# Editing a nanobody against an actinomycete NTP pyrophosphatase

The target is a house-cleaning NTP pyrophosphatase from Actinomycetes: MDIEALSEQVEAVSAGYAAAFGIDRDEPWFLLKLQEEMGELTQAYLMLRGLARTKGRTSEERDAAFRAEVADVFCHVLLLARAHDVDLPAEIGRKWLSRLEVPCRLDPPGSGAPPGPA

The starting nanobody, numbered sequentially along its chain: QVQLVESGGGLVQAGGSLRLSCTASGRTSDIYTMAWFRQAPGKEREFLATVIWRSGVTYYMDSVKGRFTISRDKGKNTVYLQMDSLKPEDTAVYYCTASLSYRNSNKYWGQGTQVTVSS

Co-folded model of the target and the binder:
């Protein structure tokens, strides 16, 4: 499943949840929910690494919880990006993947290649 | 402003099927989502399903998943709820809702249509 298709399905789940509970997902909601999920991920990581109390949970349960929180954070990044019309593939291409191109060229400047990220 | 009119409710025997329709009028070009709810006597209103208007992607409450299907016809500004394998517990007033923005949910409501499932 490509990232666009995943983003649409994640939005449908989030919109359905919002409808079910009468939630208005105004603009601050997406950023604040992302922060909340980062907190959940941090807690799961501390429990996974034995840096917080794990009362009653097995190693397998802690690992599963951590993996789930990683997914939750990613889904909330997708929702935030969608809410602000951020084209994630394009931004990743410009900022990150451009570093996979040959950075030094002997060809004339007329090629118009921009410098890498500032 | 968007107005919503539900239709297709009625009396049906258990195990039967029924198809509800909800037609939107007014400023329909801005519809973002449409959804179905129901409210049984003496119970709180219950979310059933929603569809993202442009993409057609759907989301269902687990209690109706596999039995109910939400769909839409953008050309007719109409959302449907196909209800199969109906049970007496499905007896309720069924409401259509719409939102014109990802920012809010269930901004507009229809008047409801009664569905009665006899045993």
């Amino acid at each position: 499943m490509d990232i666009e298709a995943l983003s649409e399905q994640v939005e449908a789940v989030s919109a359905g949840y919002a409808a079910a509970f009468g939630i208005d997902r105004d603009e601050p909601w997406f950023l604040l929910k992302l922060q909340e999920e980062m907190g959940e991920l941090t807690q799961a990581y501390l429990m996974l690494r034995g840096l917080a109390r794990t009362k009653g949970r097995t190693s397998e349960e802690r690992d599963a919880a951590f993996r789930a929180e990683v997914a939750d954070v990613f889904c909330h990044v997708l929702l935030l990006a969608r809410a602000h019309d951020v084209d994630l593939p394009a931004e990743i291409g410009r900022k990150w993947l451009s570093r996979l191109e040959v950075p030094c060229r002997l060809d004339p400047p007329g090629s118009g290649a921009p410098p890498g990220p500032a | 402003q968007v107005q919503l009119v539900e239709s297709g409710g009625g009396l049906v025997q258990a195990g039967g099927s029924l198809r509800l329709s909800c037609t939107a009028s007014g400023r329909t070009s801005d519809i973002y989502t449409m959804a179905w709810f129901r409210q049984a006597p003496g119970k709180e209103r219950e979310f059933l399903a929603t569809v993202i208007w442009r993409s057609g992607v759907t989301y269902y409450m687990d209690s109706v998943k596999g039995r109910f299907t939400i769909s839409r016809d953008k050309g007719k500004n109409t959302v449907y709820l196909q209800m199969d394998s109906l049970k007496p517990e499905d007896t309720a007033v069924y409401y259509c809702t719409a939102s014109l923005s990802y920012r809010n949910s269930n901004k507009y409501w229809g008047q409801g249509t009664q569905v009665t499932v006899s045993s």

Every structure and outcome here comes from computational prediction, and nothing was measured in a laboratory.

## T58Y and Y102W

In CDR2, T58 grazes target A12. In CDR3, Y102 rests against target F30 and A83 and hydrogen-bonds with R25 and the A83 backbone.

The variant scores far below the starting design and has no reliable pose. Tryptophan may fit poorly where tyrosine sat, though both edits add bulk.

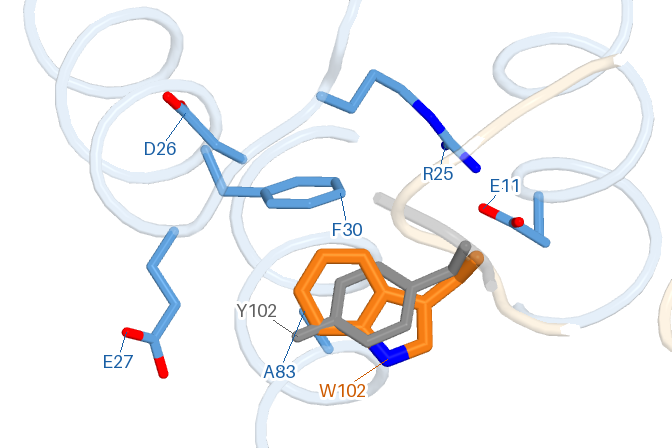
Y102W near target R25, F30 and A83, with the old side chain gray, the new one orange and target residues blue. Only one of the repeated predictions is pictured each time, with dashes for its possible hydrogen bonds; the text follows the consensus of the predictions, so the two can differ.

## Y32F and V57P

Y32, in CDR1, hydrogen-bonds to target E11. V57, in CDR2, lies against target Q9 and A12.

This pair ranks far lower than the start, and its placement is uncertain. Phenylalanine lacks the hydrogen-bonding hydroxyl, while proline could distort CDR2.

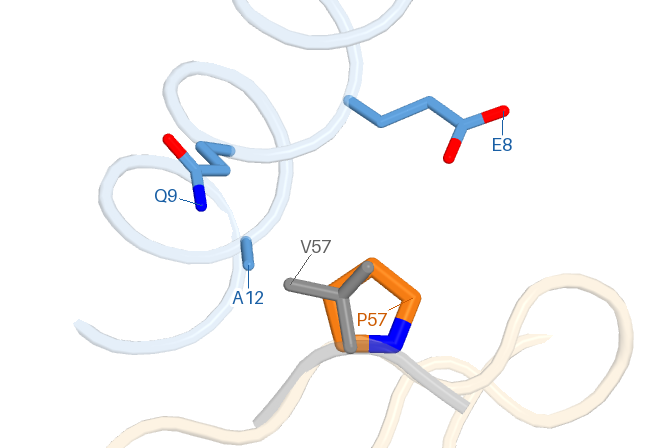
V57P, overlaid on the earlier pose, near target E8, Q9 and A12.

## I52L and V57N

Both CDR2 residues touch target A12, and V57 also meets Q9.

The variant scores above the start and becomes the working design. L52 reaches target E11 as well as A12, N57 shifts to E8 and Q9, and binder S55 meets E8. Broader coverage of this helix may outweigh the hydrogen bonds CDR3 loses to target R25 and I23.

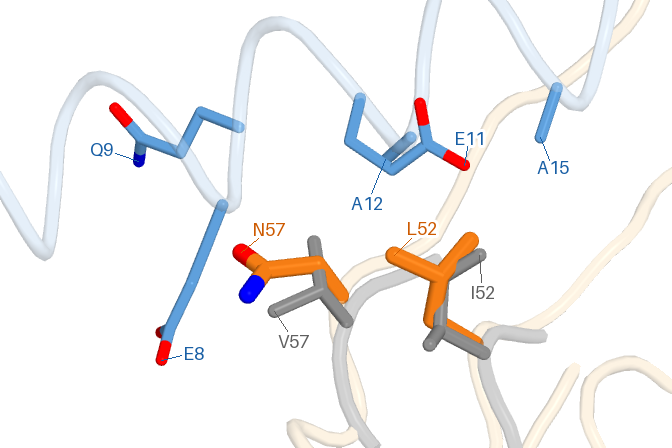
I52L and V57N beside target E8, Q9, E11 and A12.

## T50V and L52N

T50, in CDR2, only brushes target A12 and G16, while L52 covers E11 and A12.

The result falls far below the working design, with no dependable pose. Polar asparagine probably suits the alanine surface less well than leucine, although T50V may contribute.

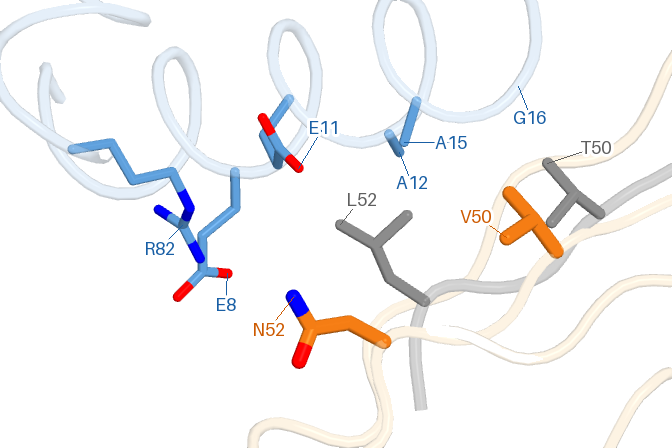
T50V and L52N near target E11, A12, A15 and G16.

## N57V and Y59I

N57 contacts target E8 and Q9. Nearby in CDR2, Y59 lies over target V13 and G16.

Together these edits rank much lower, and the complex is poorly defined. Valine was already accommodated at 57, so suspicion falls on Y59I. Glycine leaves a flat patch on a helix, which a ring may cover better than a branched chain.

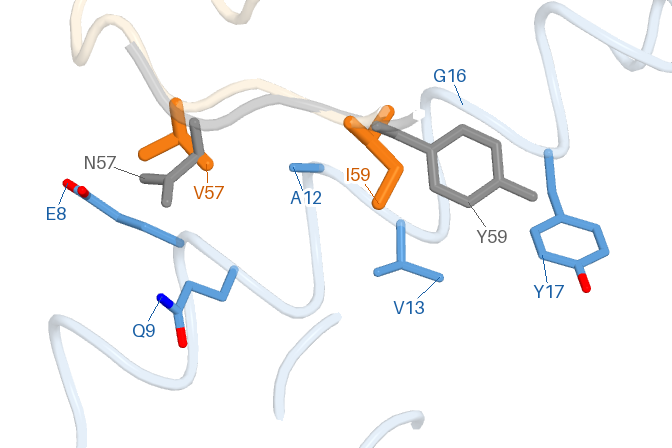
N57V and Y59I near target Q9, A12, V13 and G16.

## L52M and N104T

L52 sits against target E11 and A12. N104, in CDR3, skims target D24.

This variant ranks higher and replaces the working design. M52 extends to target A15, while T104 stays peripheral. CDR3 regains its hydrogen bonds to target R25 and I23, N57 moves from E8 and Q9 to A12, and S55 leaves E8. Methionine's flexible reach is a plausible cause, but the threonine could also help shape CDR3.

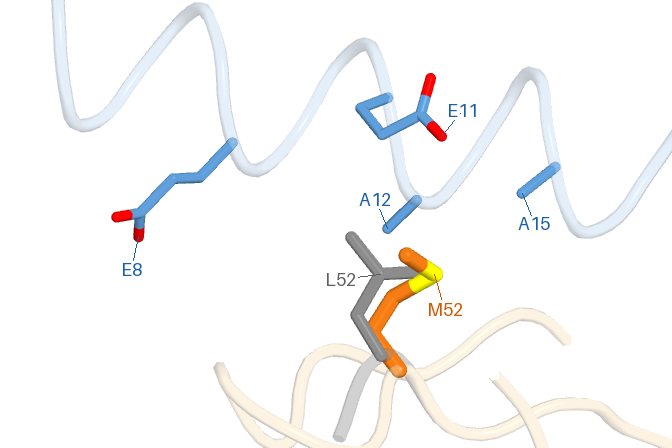
L52M beside target E11, A12 and A15.

## Y59I and N106T

Y59 now spans target V13, G16 and Y17. N106, in CDR3, hydrogen-bonds to the backbone of target A19.

The variant scores far below the working design and cannot be placed with confidence. A second setback involving Y59I supports a role for the ring, though the shorter threonine may also miss A19.

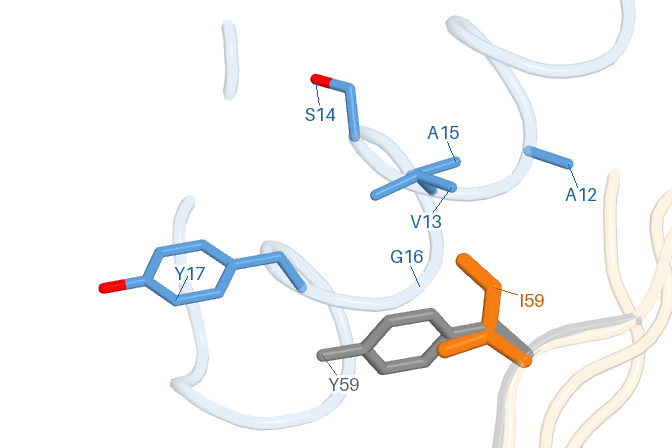
Y59I, overlaid on the earlier pose, near target V13, G16 and Y17.

## Y102R and R103F

Y102 lies against target F30 and A83. Its neighbor R103 pairs backbones with target R25, touches D26 and forms a salt bridge with E27.

The pair ranks lower. Both positions keep their hydrogen bonds. R102 leaves target F30 and gains a salt bridge with D85, while F103 spreads across R25, D26, E27 and F30. These contacts apparently do not make up for the tyrosine ring and the E27 salt bridge.

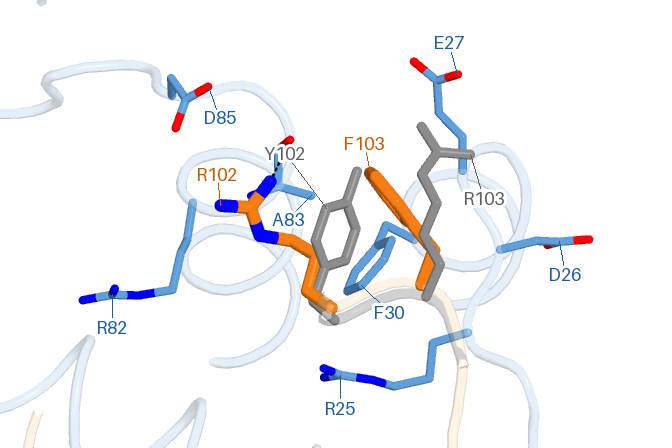
Y102R and R103F among target R25, E27, F30, A83 and D85.

## N57T and Y102E

N57 touches target A12. Y102 links target R25, F30 and A83.

This variant scores below the working design. T57 keeps A12, and E102 keeps R25 and F30 but loses A83. Binder S55 gains a hydrogen bond to target E8, while M52 loses A15 and Y59 loses Y17. Glutamate's charge probably suits the nonpolar F30 and A83 patch poorly.

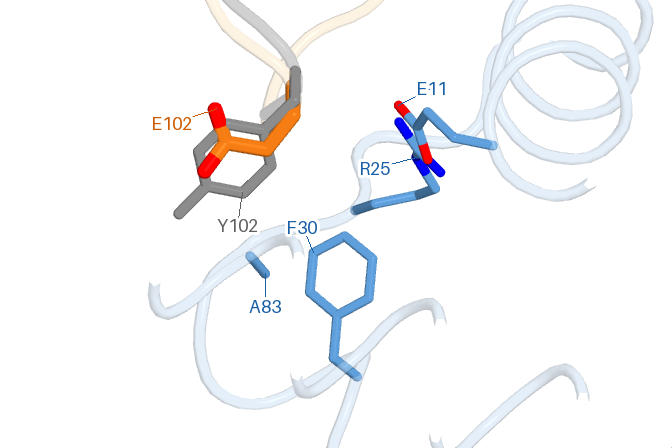
Y102E near target R25, F30 and A83.

## M52S and N57V

M52 covers target E11, A12 and A15, and N57 adjoins A12.

The edits leave the variant ranked lower. V57 holds the A12 contact, but S52 scarcely reaches that residue, and binder R54 comes near the like-charged target R82. Lost nonpolar coverage, perhaps with some repulsion, is the likely cost.

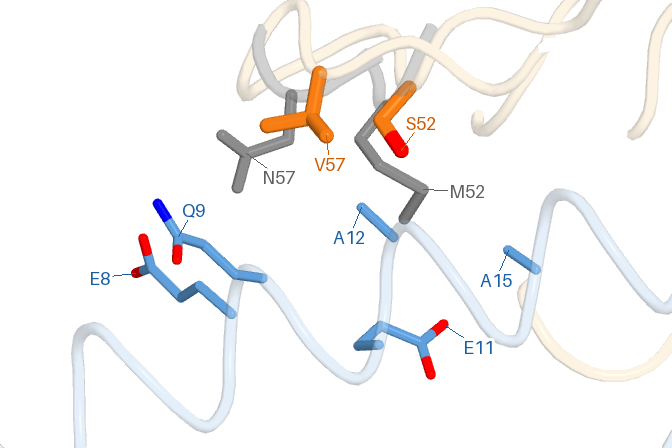
M52S and N57V beside target E11, A12 and A15.

## Y32G and S105H

Y32 hydrogen-bonds to target E11. In CDR3, S105 bonds to the backbone of target I23 and, through its own backbone, to D24.

The variant lands far below the working design, without a trustworthy pose. Glycine removes the side chain that reached E11, and histidine may crowd the target loop.

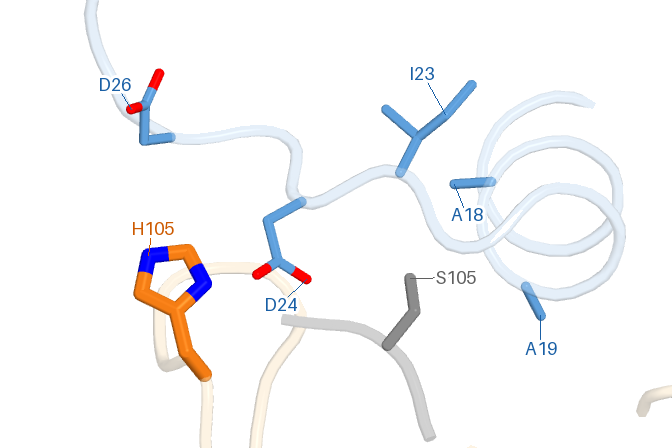
S105H, overlaid on the earlier pose, near target A19, I23 and D24.

## Y102W and T104N

Y102 nestles against target F30 and A83, whereas T104 makes only glancing contact with D24.

This combination ranks far lower, and its pose is unresolved. Earlier designs accommodated N104, so tryptophan is again the likelier problem: it is larger than tyrosine and has no hydroxyl.

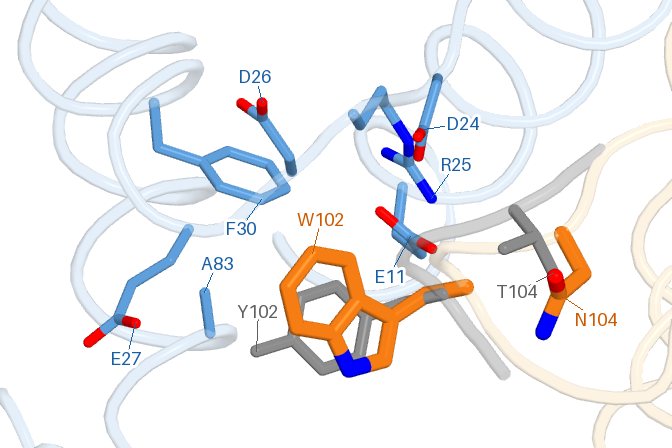
Y102W and T104N near target D24, R25, F30 and A83.

## R103N and S105F

R103 engages target R25, D26 and E27, and S105 hydrogen-bonds with I23 and D24.

The variant scores well below the working design, a large drop with no convincing pose. Asparagine cannot form the salt bridge, and phenylalanine, like histidine, may be too large for the serine's place.

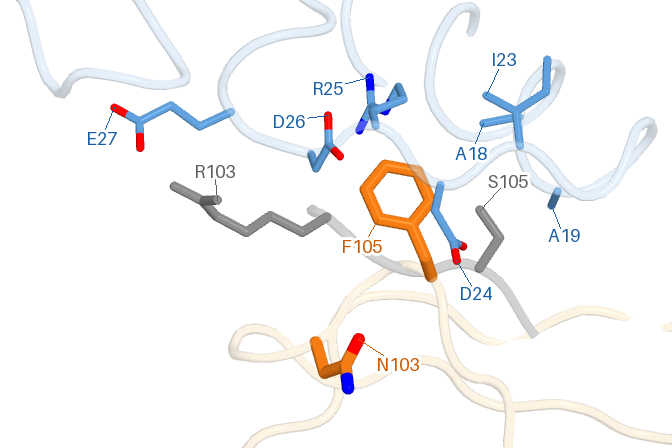
R103N and S105F, overlaid on the earlier pose, near target I23, D24, R25 and E27.

## Y32D and T104N

Y32 supplies the hydrogen bond to target E11, and T104 sits at the fringe of D24.

The pair ranks far lower, leaving the binding geometry uncertain. Aspartate is too short to stand in for tyrosine and could repel E11. T104N has also accompanied an earlier large drop, so its share remains open.

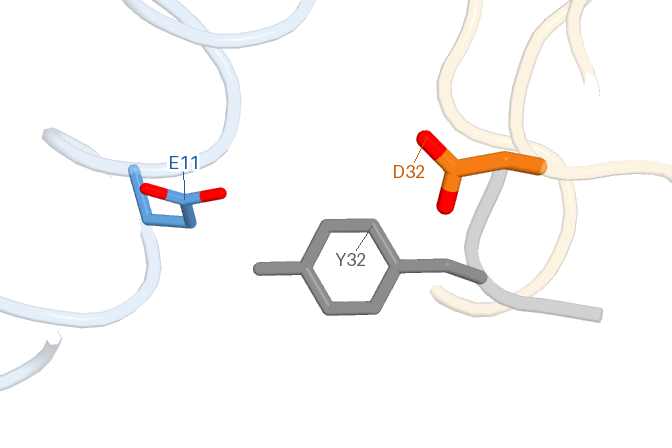
Y32D near target E11.

## T50L and N57V

In the working design, T50 touches target G16 and N57 touches A12.

The variant scores above it and is carried forward. L50 meets target A15, and V57 covers Q9 and A12. Framework F47 gains target G16 and S55 hydrogen-bonds to E8, while M52 loses A15, Y59 loses Y17 and R103 loses D26. Both new side chains plausibly suit this alanine-rich helix, though neither is tested alone.

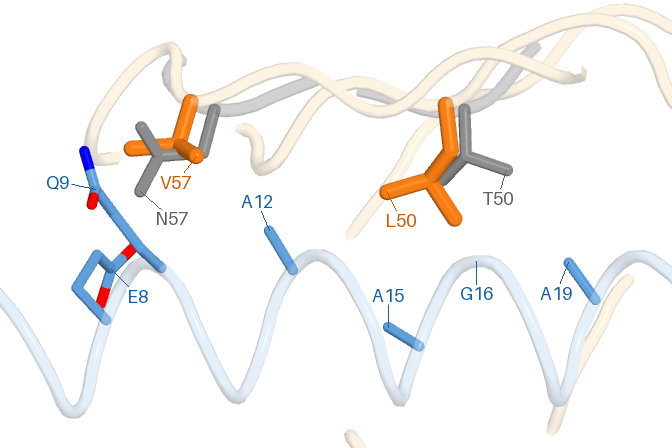
T50L and N57V beside target Q9, A12, A15 and G16.

## L50G and M52V

L50 contacts target A15, and M52 contacts E11 and A12.

This variant ranks far lower than the working design, with no settled pose. Shortening both side chains probably leaves a gap against the helix.

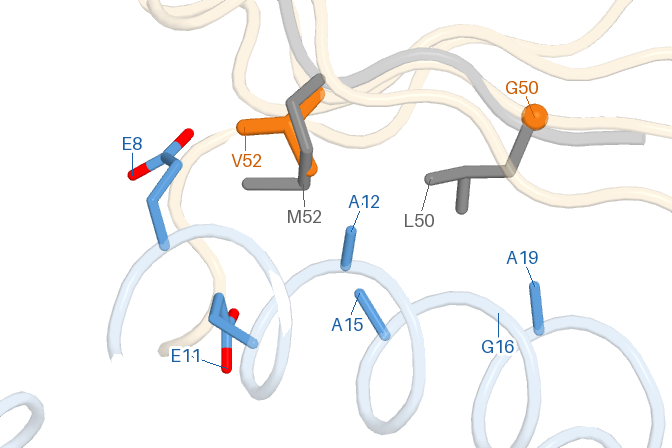
L50G and M52V, overlaid on the earlier pose, near target E11, A12 and A15.

## The final design

The best design carries T50L, I52M and N104T, with position 57 back at valine. It scores far above the start, and its predicted interface is moderately confident.

Its sequence: QVQLVESGGGLVQAGGSLRLSCTASGRTSDIYTMAWFRQAPGKEREFLALVMWRSGVTYYMDSVKGRFTISRDKGKNTVYLQMDSLKPEDTAVYYCTASLSYRTSNKYWGQGTQVTVSS

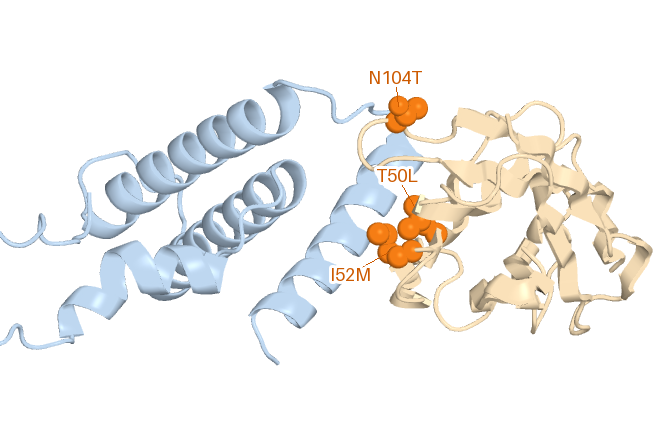
The final complex, with the target pale blue, the binder pale orange and side chains that differ from the start as orange spheres.

## What the predictions favor

Because edits came in pairs, each position's preference is an inference. Along the target helix from E8 to A20, the predictions favor nonpolar coverage: leucine at binder position 50, methionine at 52 and a ring at 59 over target G16, supported by the unedited F47. Position 57 accommodates valine or asparagine. Binder Y32 and S55 add hydrogen bonds to target E11 and E8.

At the adjoining target loop, CDR3 relies on hydrogen bonds involving backbone atoms. The favored set is tyrosine at 102 against target F30 and A83, arginine at 103 along R25, a small serine at 105 beside I23 and D24, and asparagine at 106 bonded to A19.

The predictions argue against short or polar residues at 52, glycine at 50, proline at 57, isoleucine at 59, tryptophan or a charge at 102, bulky rings at 105, and giving up the tyrosine at 32.